The target is a bacterial DUF2948 domain-containing protein.

Target sequence: MIVELQLKGLKNKVDSSLKLKAFDEEGLTIISSLCQDSIIKINEFGYEQKSKRFAILMNRFCHEKENNKRIRSALHFDYVQKIKMKNINTKNKDETLVMLAVRFEVASMPSGSIVIEFSGNKAINLTIENIEVFLTDIGDSWVTNRKPDHDVD

Starting binder: NLSPEEIEEFMEEFIKLVLAYRERLKKGESSIFEDEESLQAFINFLVIQFERYIKRGDAAAIRKLFRFMRR

All structures and binding outcomes described here were computed, not measured.

## Round 1: R24H

R24, in the binder's first helix, formed a salt bridge with target E26. Replacing it with histidine brought a predicted gain, and R24H entered the baseline. H24 hydrogen-bonded to the same glutamate, as binder Y21 now did, while binder L19 settled against target L10. The shorter side chain may have let this helix sit more snugly.

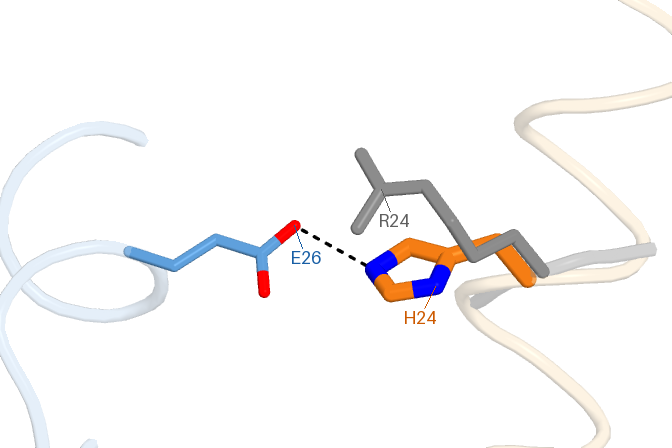
R24H beside target E26, with the old side chain gray, the new one orange and the target blue. Each close-up shows one of several predicted models, with close polar atoms joined by dashes; the text goes by what most predictions agree on, which may be fewer bonds.

## Round 2: H24R/I32S

Binder H24 bonded to target E26, while I32, on the binder's strand, touched target L20, G27 and I30 and paired with the K21 backbone. With H24R/I32S, computed binding went down, and the baseline stayed. R24 found no steady partner; S32 hydrogen-bonded to target K21 but gave up the nonpolar packing. Either mutation could have contributed.

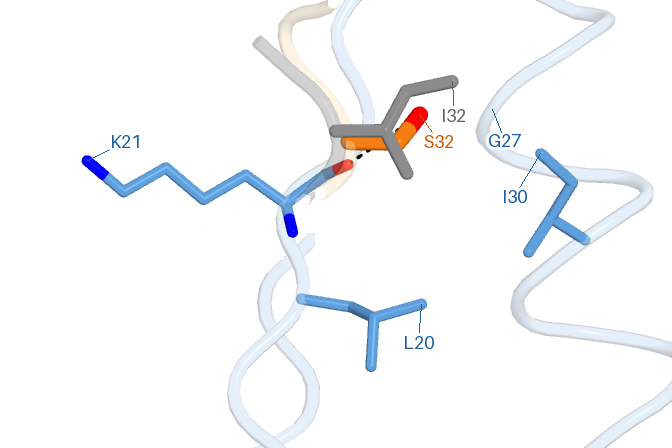
I32S with target L20, K21, G27 and I30.

## Round 3: E34R

E34, in the loop after the binder's strand, paired with the backbone of target K19 and lay against K19 and K21. E34R produced a large predicted loss and was dropped. The backbone bond survived, but arginine put a positive charge near target K21, so repulsion was the likely cause.

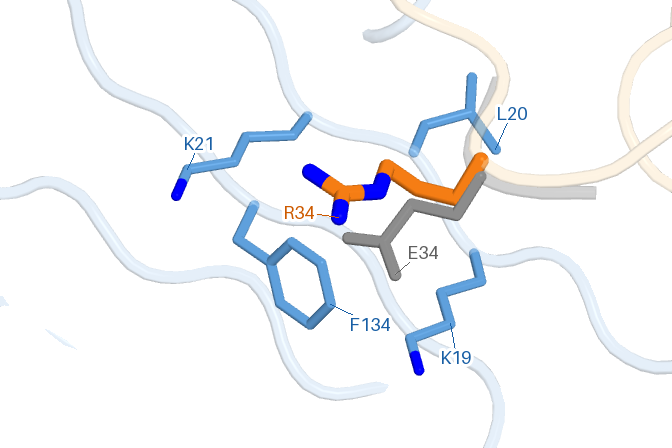
E34R with target K19, L20, K21 and F134.

## Round 4: L25F

L25, in the binder's first helix, only grazed target E26 and I30. The modelled interface deteriorated with L25F, so leucine stayed. The ring made no lasting target contact, and despite new contacts elsewhere, binder L19, Y21 and H24 lost theirs. Its bulk may have displaced the helix.

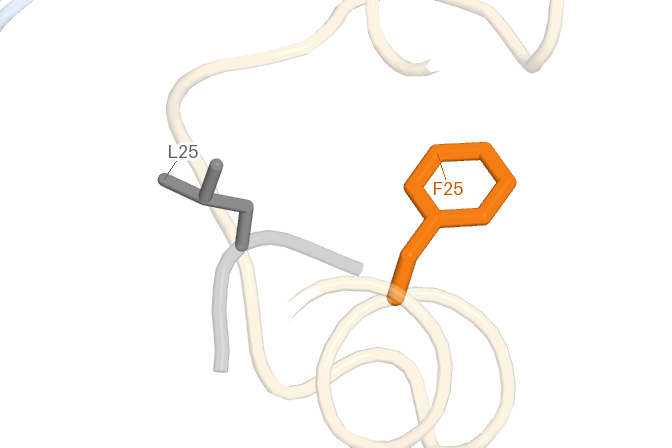
L25F, with the old binder superimposed on the new pose.

## Round 5: F50Y/R56K

In the binder's second helix, F50 rested on target L7 and R56 formed a salt bridge with target D151. F50Y/R56K left computed binding essentially unchanged and was not kept. Both contacts persisted, presumably because the aromatic ring and positive charge were preserved.

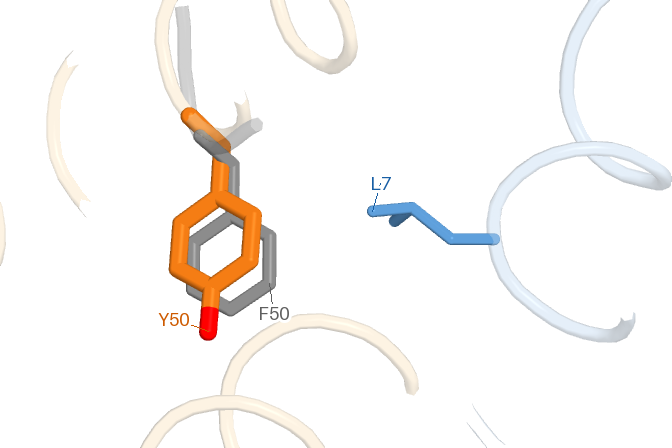
F50Y beside target L7.

## Round 6: F14A/Q40L

Binder F14, in the first helix, touched target L7; Q40, in the second, hydrogen-bonded to the target's L10 backbone and touched its N12 and V14. Computed binding fell sharply with F14A/Q40L, which was discarded. A14 had no stable contact, L40 merely brushed target V14, and the binder's Y21 and H24 hydrogen bonds disappeared. Losing the ring, the amide or both could explain it.

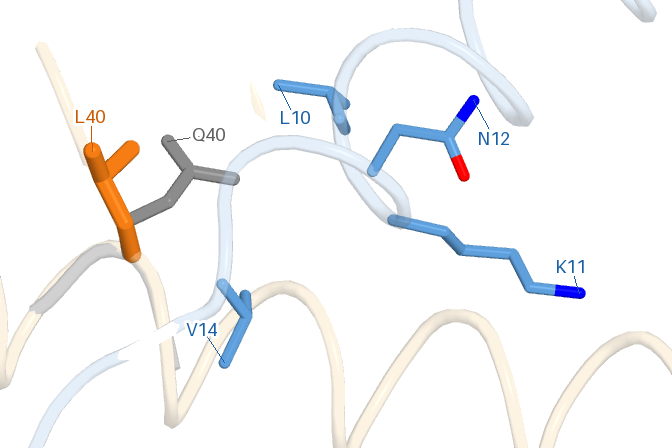
Q40L with target L10, K11, N12 and V14.

## Round 7: Y21G

Y21, in the binder's first helix, hydrogen-bonded to target E26. Y21G gave a predicted loss and was set aside. Glycine offered no replacement contact, and binder L19 and H24 lost their partners too. Besides removing a hydrogen bond, glycine may have loosened the helix.

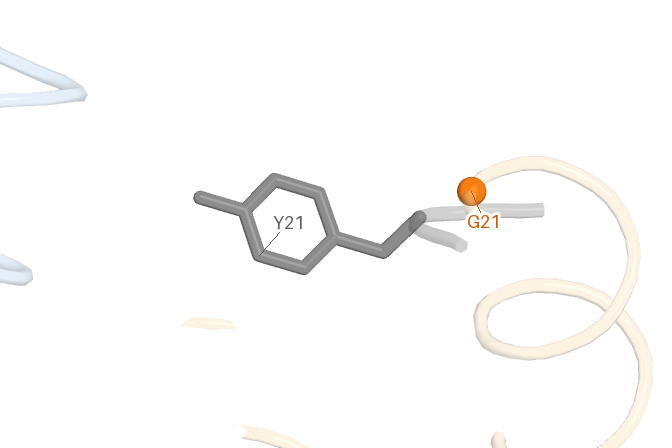
Y21G, with the old binder overlaid on the new pose.

## Round 8: I48D

I48, in the binder's second helix, lay against the target loop at E64, K65 and E66. The modelled interface deteriorated badly with I48D, and the baseline held. D48 formed a salt bridge with target K11, but binder E51 lost its own bridge to that lysine, and the loop packing vanished. Charged residues also have nonpolar stretches, which isoleucine probably covered well.

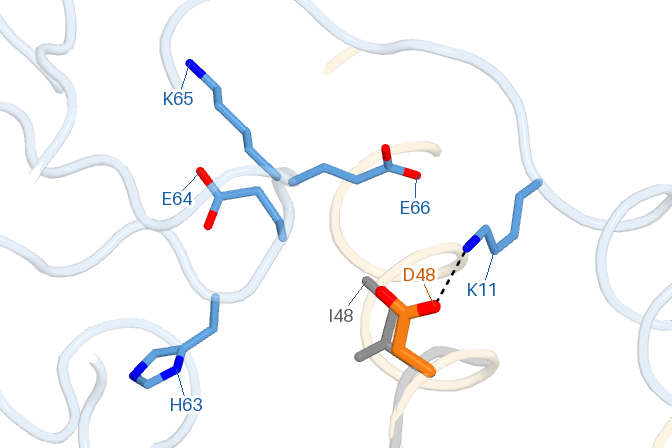
I48D with target K11, H63, E64, K65 and E66.

## Round 9: F33L/Q49L

F33, on the binder's strand, sat against target L20 and I30, while Q49, in its second helix, scarcely reached target V152. F33L/Q49L caused a large predicted loss and was rejected. The binder could not be placed reliably on the target, so no contacts could explain the result.

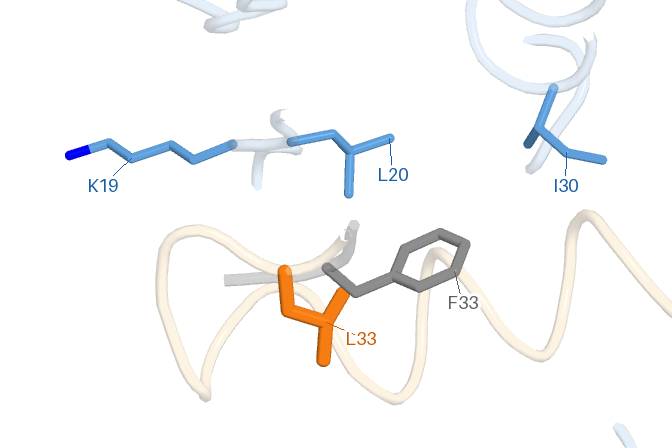
F33L with target K19, L20 and I30.

## Round 10: A41S

A41, in the binder's second helix, touched target E64. Computed binding held about level with A41S, and alanine remained. Serine kept that contact, and binder E37 picked up target V14. The site apparently tolerated either small side chain.

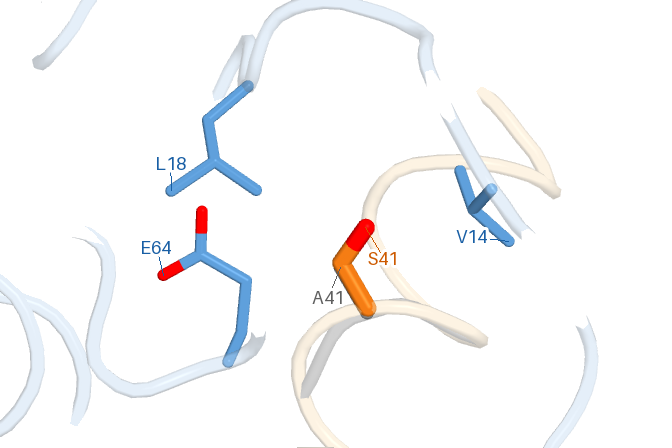
A41S with target V14, L18 and E64.

## Round 11: R56H

R56, late in the binder's second helix, paired with the charge of target D151. R56H sent computed binding steeply down and was not retained. Histidine had no steady partner, and binder F14, L19 and H24 lost contacts as well. Since lysine had been tolerated in round 5, this baseline seemed to need a long, positive side chain here.

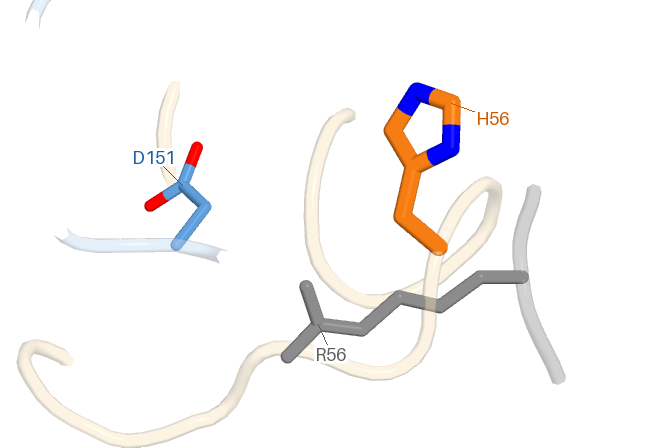
R56H beside target D151.

## Round 12: R71K

R71, at the binder's C terminus, lay against target E26 in a salt bridge. R71K made no appreciable predicted difference, leaving the baseline as it was. Lysine held no steady contact, while binder H24 gained packing against target E26. The terminal salt bridge probably contributed little.

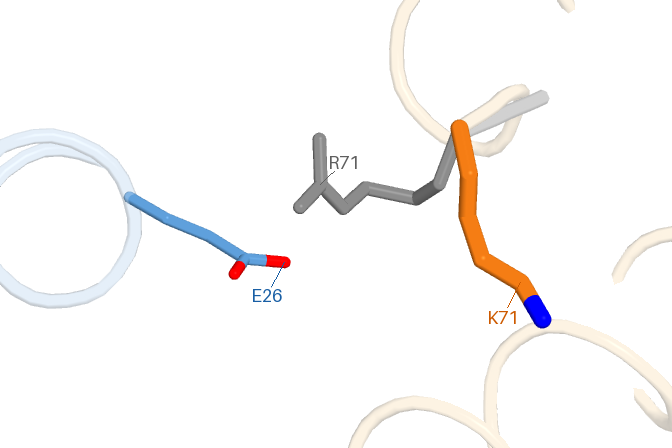
R71K beside target E26.

## Round 13: Q49L

Q49L was now tried alone, at the second-helix position that skimmed target V152. The result was a predicted loss, and glutamine stayed. Leucine made the same marginal contact, leaving no local explanation, though binder Y21 lost its bond to target E26. The loss was smaller than in round 9, suggesting that F33L had added damage there.

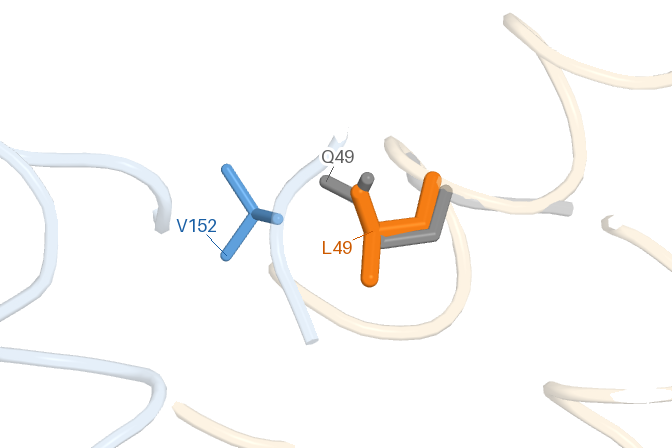
Q49L beside target V152.

## Round 14: I48T

I48T put threonine where the binder's second helix met target E64, K65 and E66. Computed binding went far down, so isoleucine was retained. T48 hydrogen-bonded to target K11 but no longer covered the loop. As both neutral threonine and charged aspartate were costly, lost hydrophobic packing seemed a better explanation than charge alone.

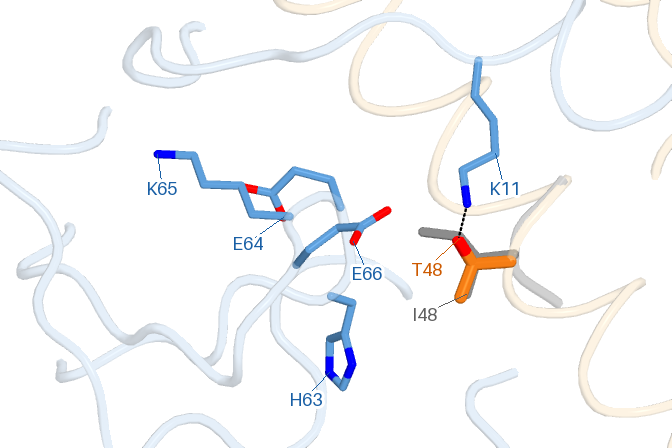
I48T with target K11, H63, E64, K65 and E66.

## Round 15: F68L/R71M

F68, in the binder's third helix, touched target T29, and binder R71 formed its salt bridge with target E26. The modelled interface deteriorated with F68L/R71M, which was dropped. L68 touched target T29 and I30, and M71 touched target E26 and T29. That packing apparently did not offset losing the bridge and the binder's L19 and Y21 contacts, though neither mutation could be singled out.

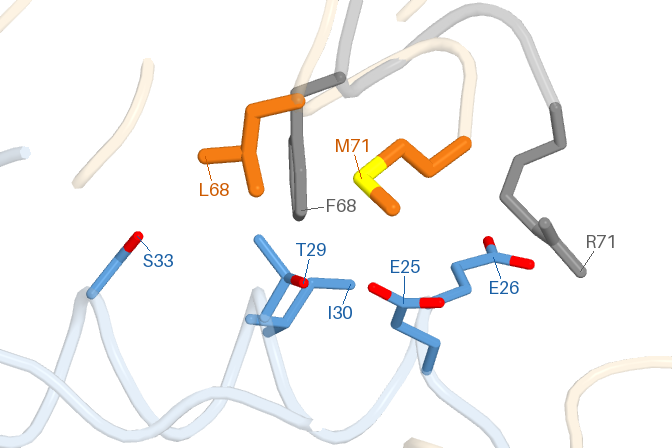
F68L/R71M with target E25, E26, T29, I30 and S33, the old binder overlaid on the new pose.

## Round 16: F45Y/Y53A

In the binder's second helix, F45 nestled among target S33, L34, H63, E64 and V152, while Y53 grazed target D151 and V152. Computed binding went up with F45Y/Y53A, and both joined the baseline. Y45 kept all those partners except V152, A53 had none, and binder I15 gained target L7. A hydroxyl might suit this partly polar pocket, or trimming Y53 might have eased the fit; the contacts did not settle it.

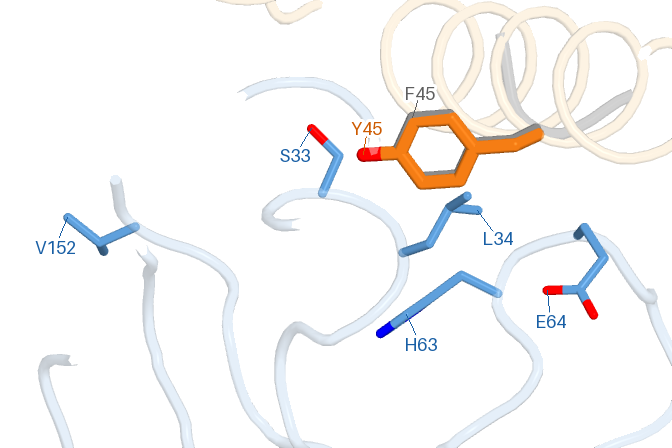
F45Y with target S33, L34, H63, E64 and V152.

## Round 17: S31V/I32Y

On the binder's strand, S31 hardly reached target K21, while I32 paired with that residue's backbone and touched target L20 and G27. The modelled interface improved with S31V/I32Y, which was carried forward. V31 now covered target L20 and I30, and Y32 kept the backbone bond while leaning on target F23. Binder S30 added hydrogen bonds to target D24 and the F23 backbone. Together, the mutations seemed to extend the strand pairing and its hydrophobic cover.

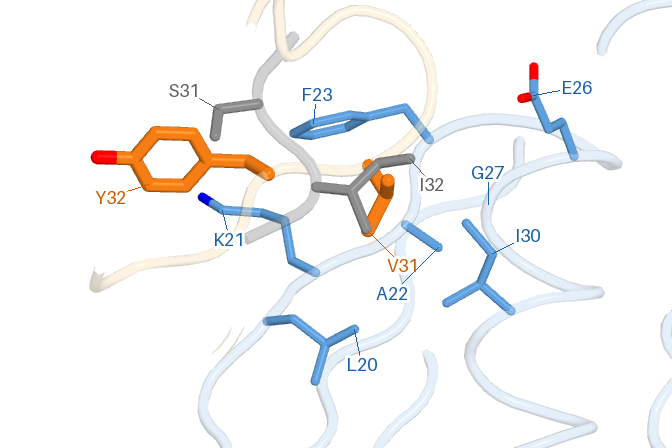
S31V/I32Y with target L20, K21, A22, F23, E26, G27 and I30.

## What the target wants

The best design carried R24H/S31V/I32Y/F45Y/Y53A, a large predicted gain over the start, with a confidently modelled interface.

Final binder: NLSPEEIEEFMEEFIKLVLAYREHLKKGESVYFEDEESLQAFINYLVIQFERAIKRGDAAAIRKLFRFMRR

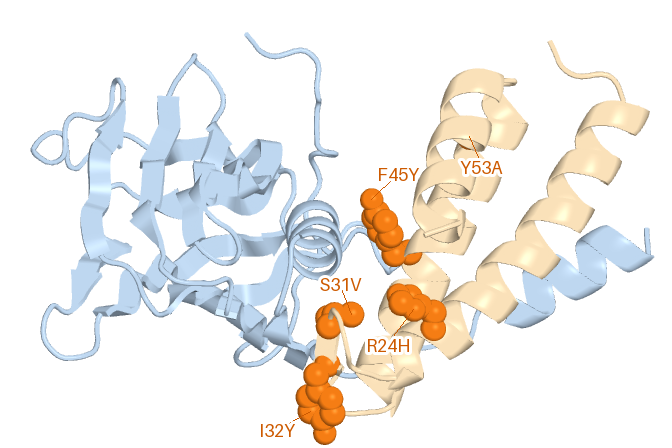
The final complex, with the target pale blue, the binder pale orange and side chains changed from the start as orange spheres.

The predictions favor a binder whose residues 30 to 34 pair with the backbone of target K19, K21 and F23. Nonpolar V31 and aromatic Y32 and F33 suit that stretch, followed by acidic E34 near the target's lysines.

In the second helix, they favor an aromatic ring at 45 against target S33, L34, H63 and E64, and hydrophobic I48 against the target's E64 to E66 loop. Binder M11, F14, I15, L19, V47 and F50 provide nonpolar cover for target L7 and L10, while binder Y21 and H24 supply hydrogen bonds to target E26. Arginine or lysine looks safest at 56, although its salt bridge was not among the final contacts.

The predictions disfavor a positive charge at binder position 34, small polar residues at 48, glycine at 21, phenylalanine at 25, leucine at 49 and histidine at 56. Replacing binder F14, F33 or Q40 also looks risky, though each was changed only alongside another mutation.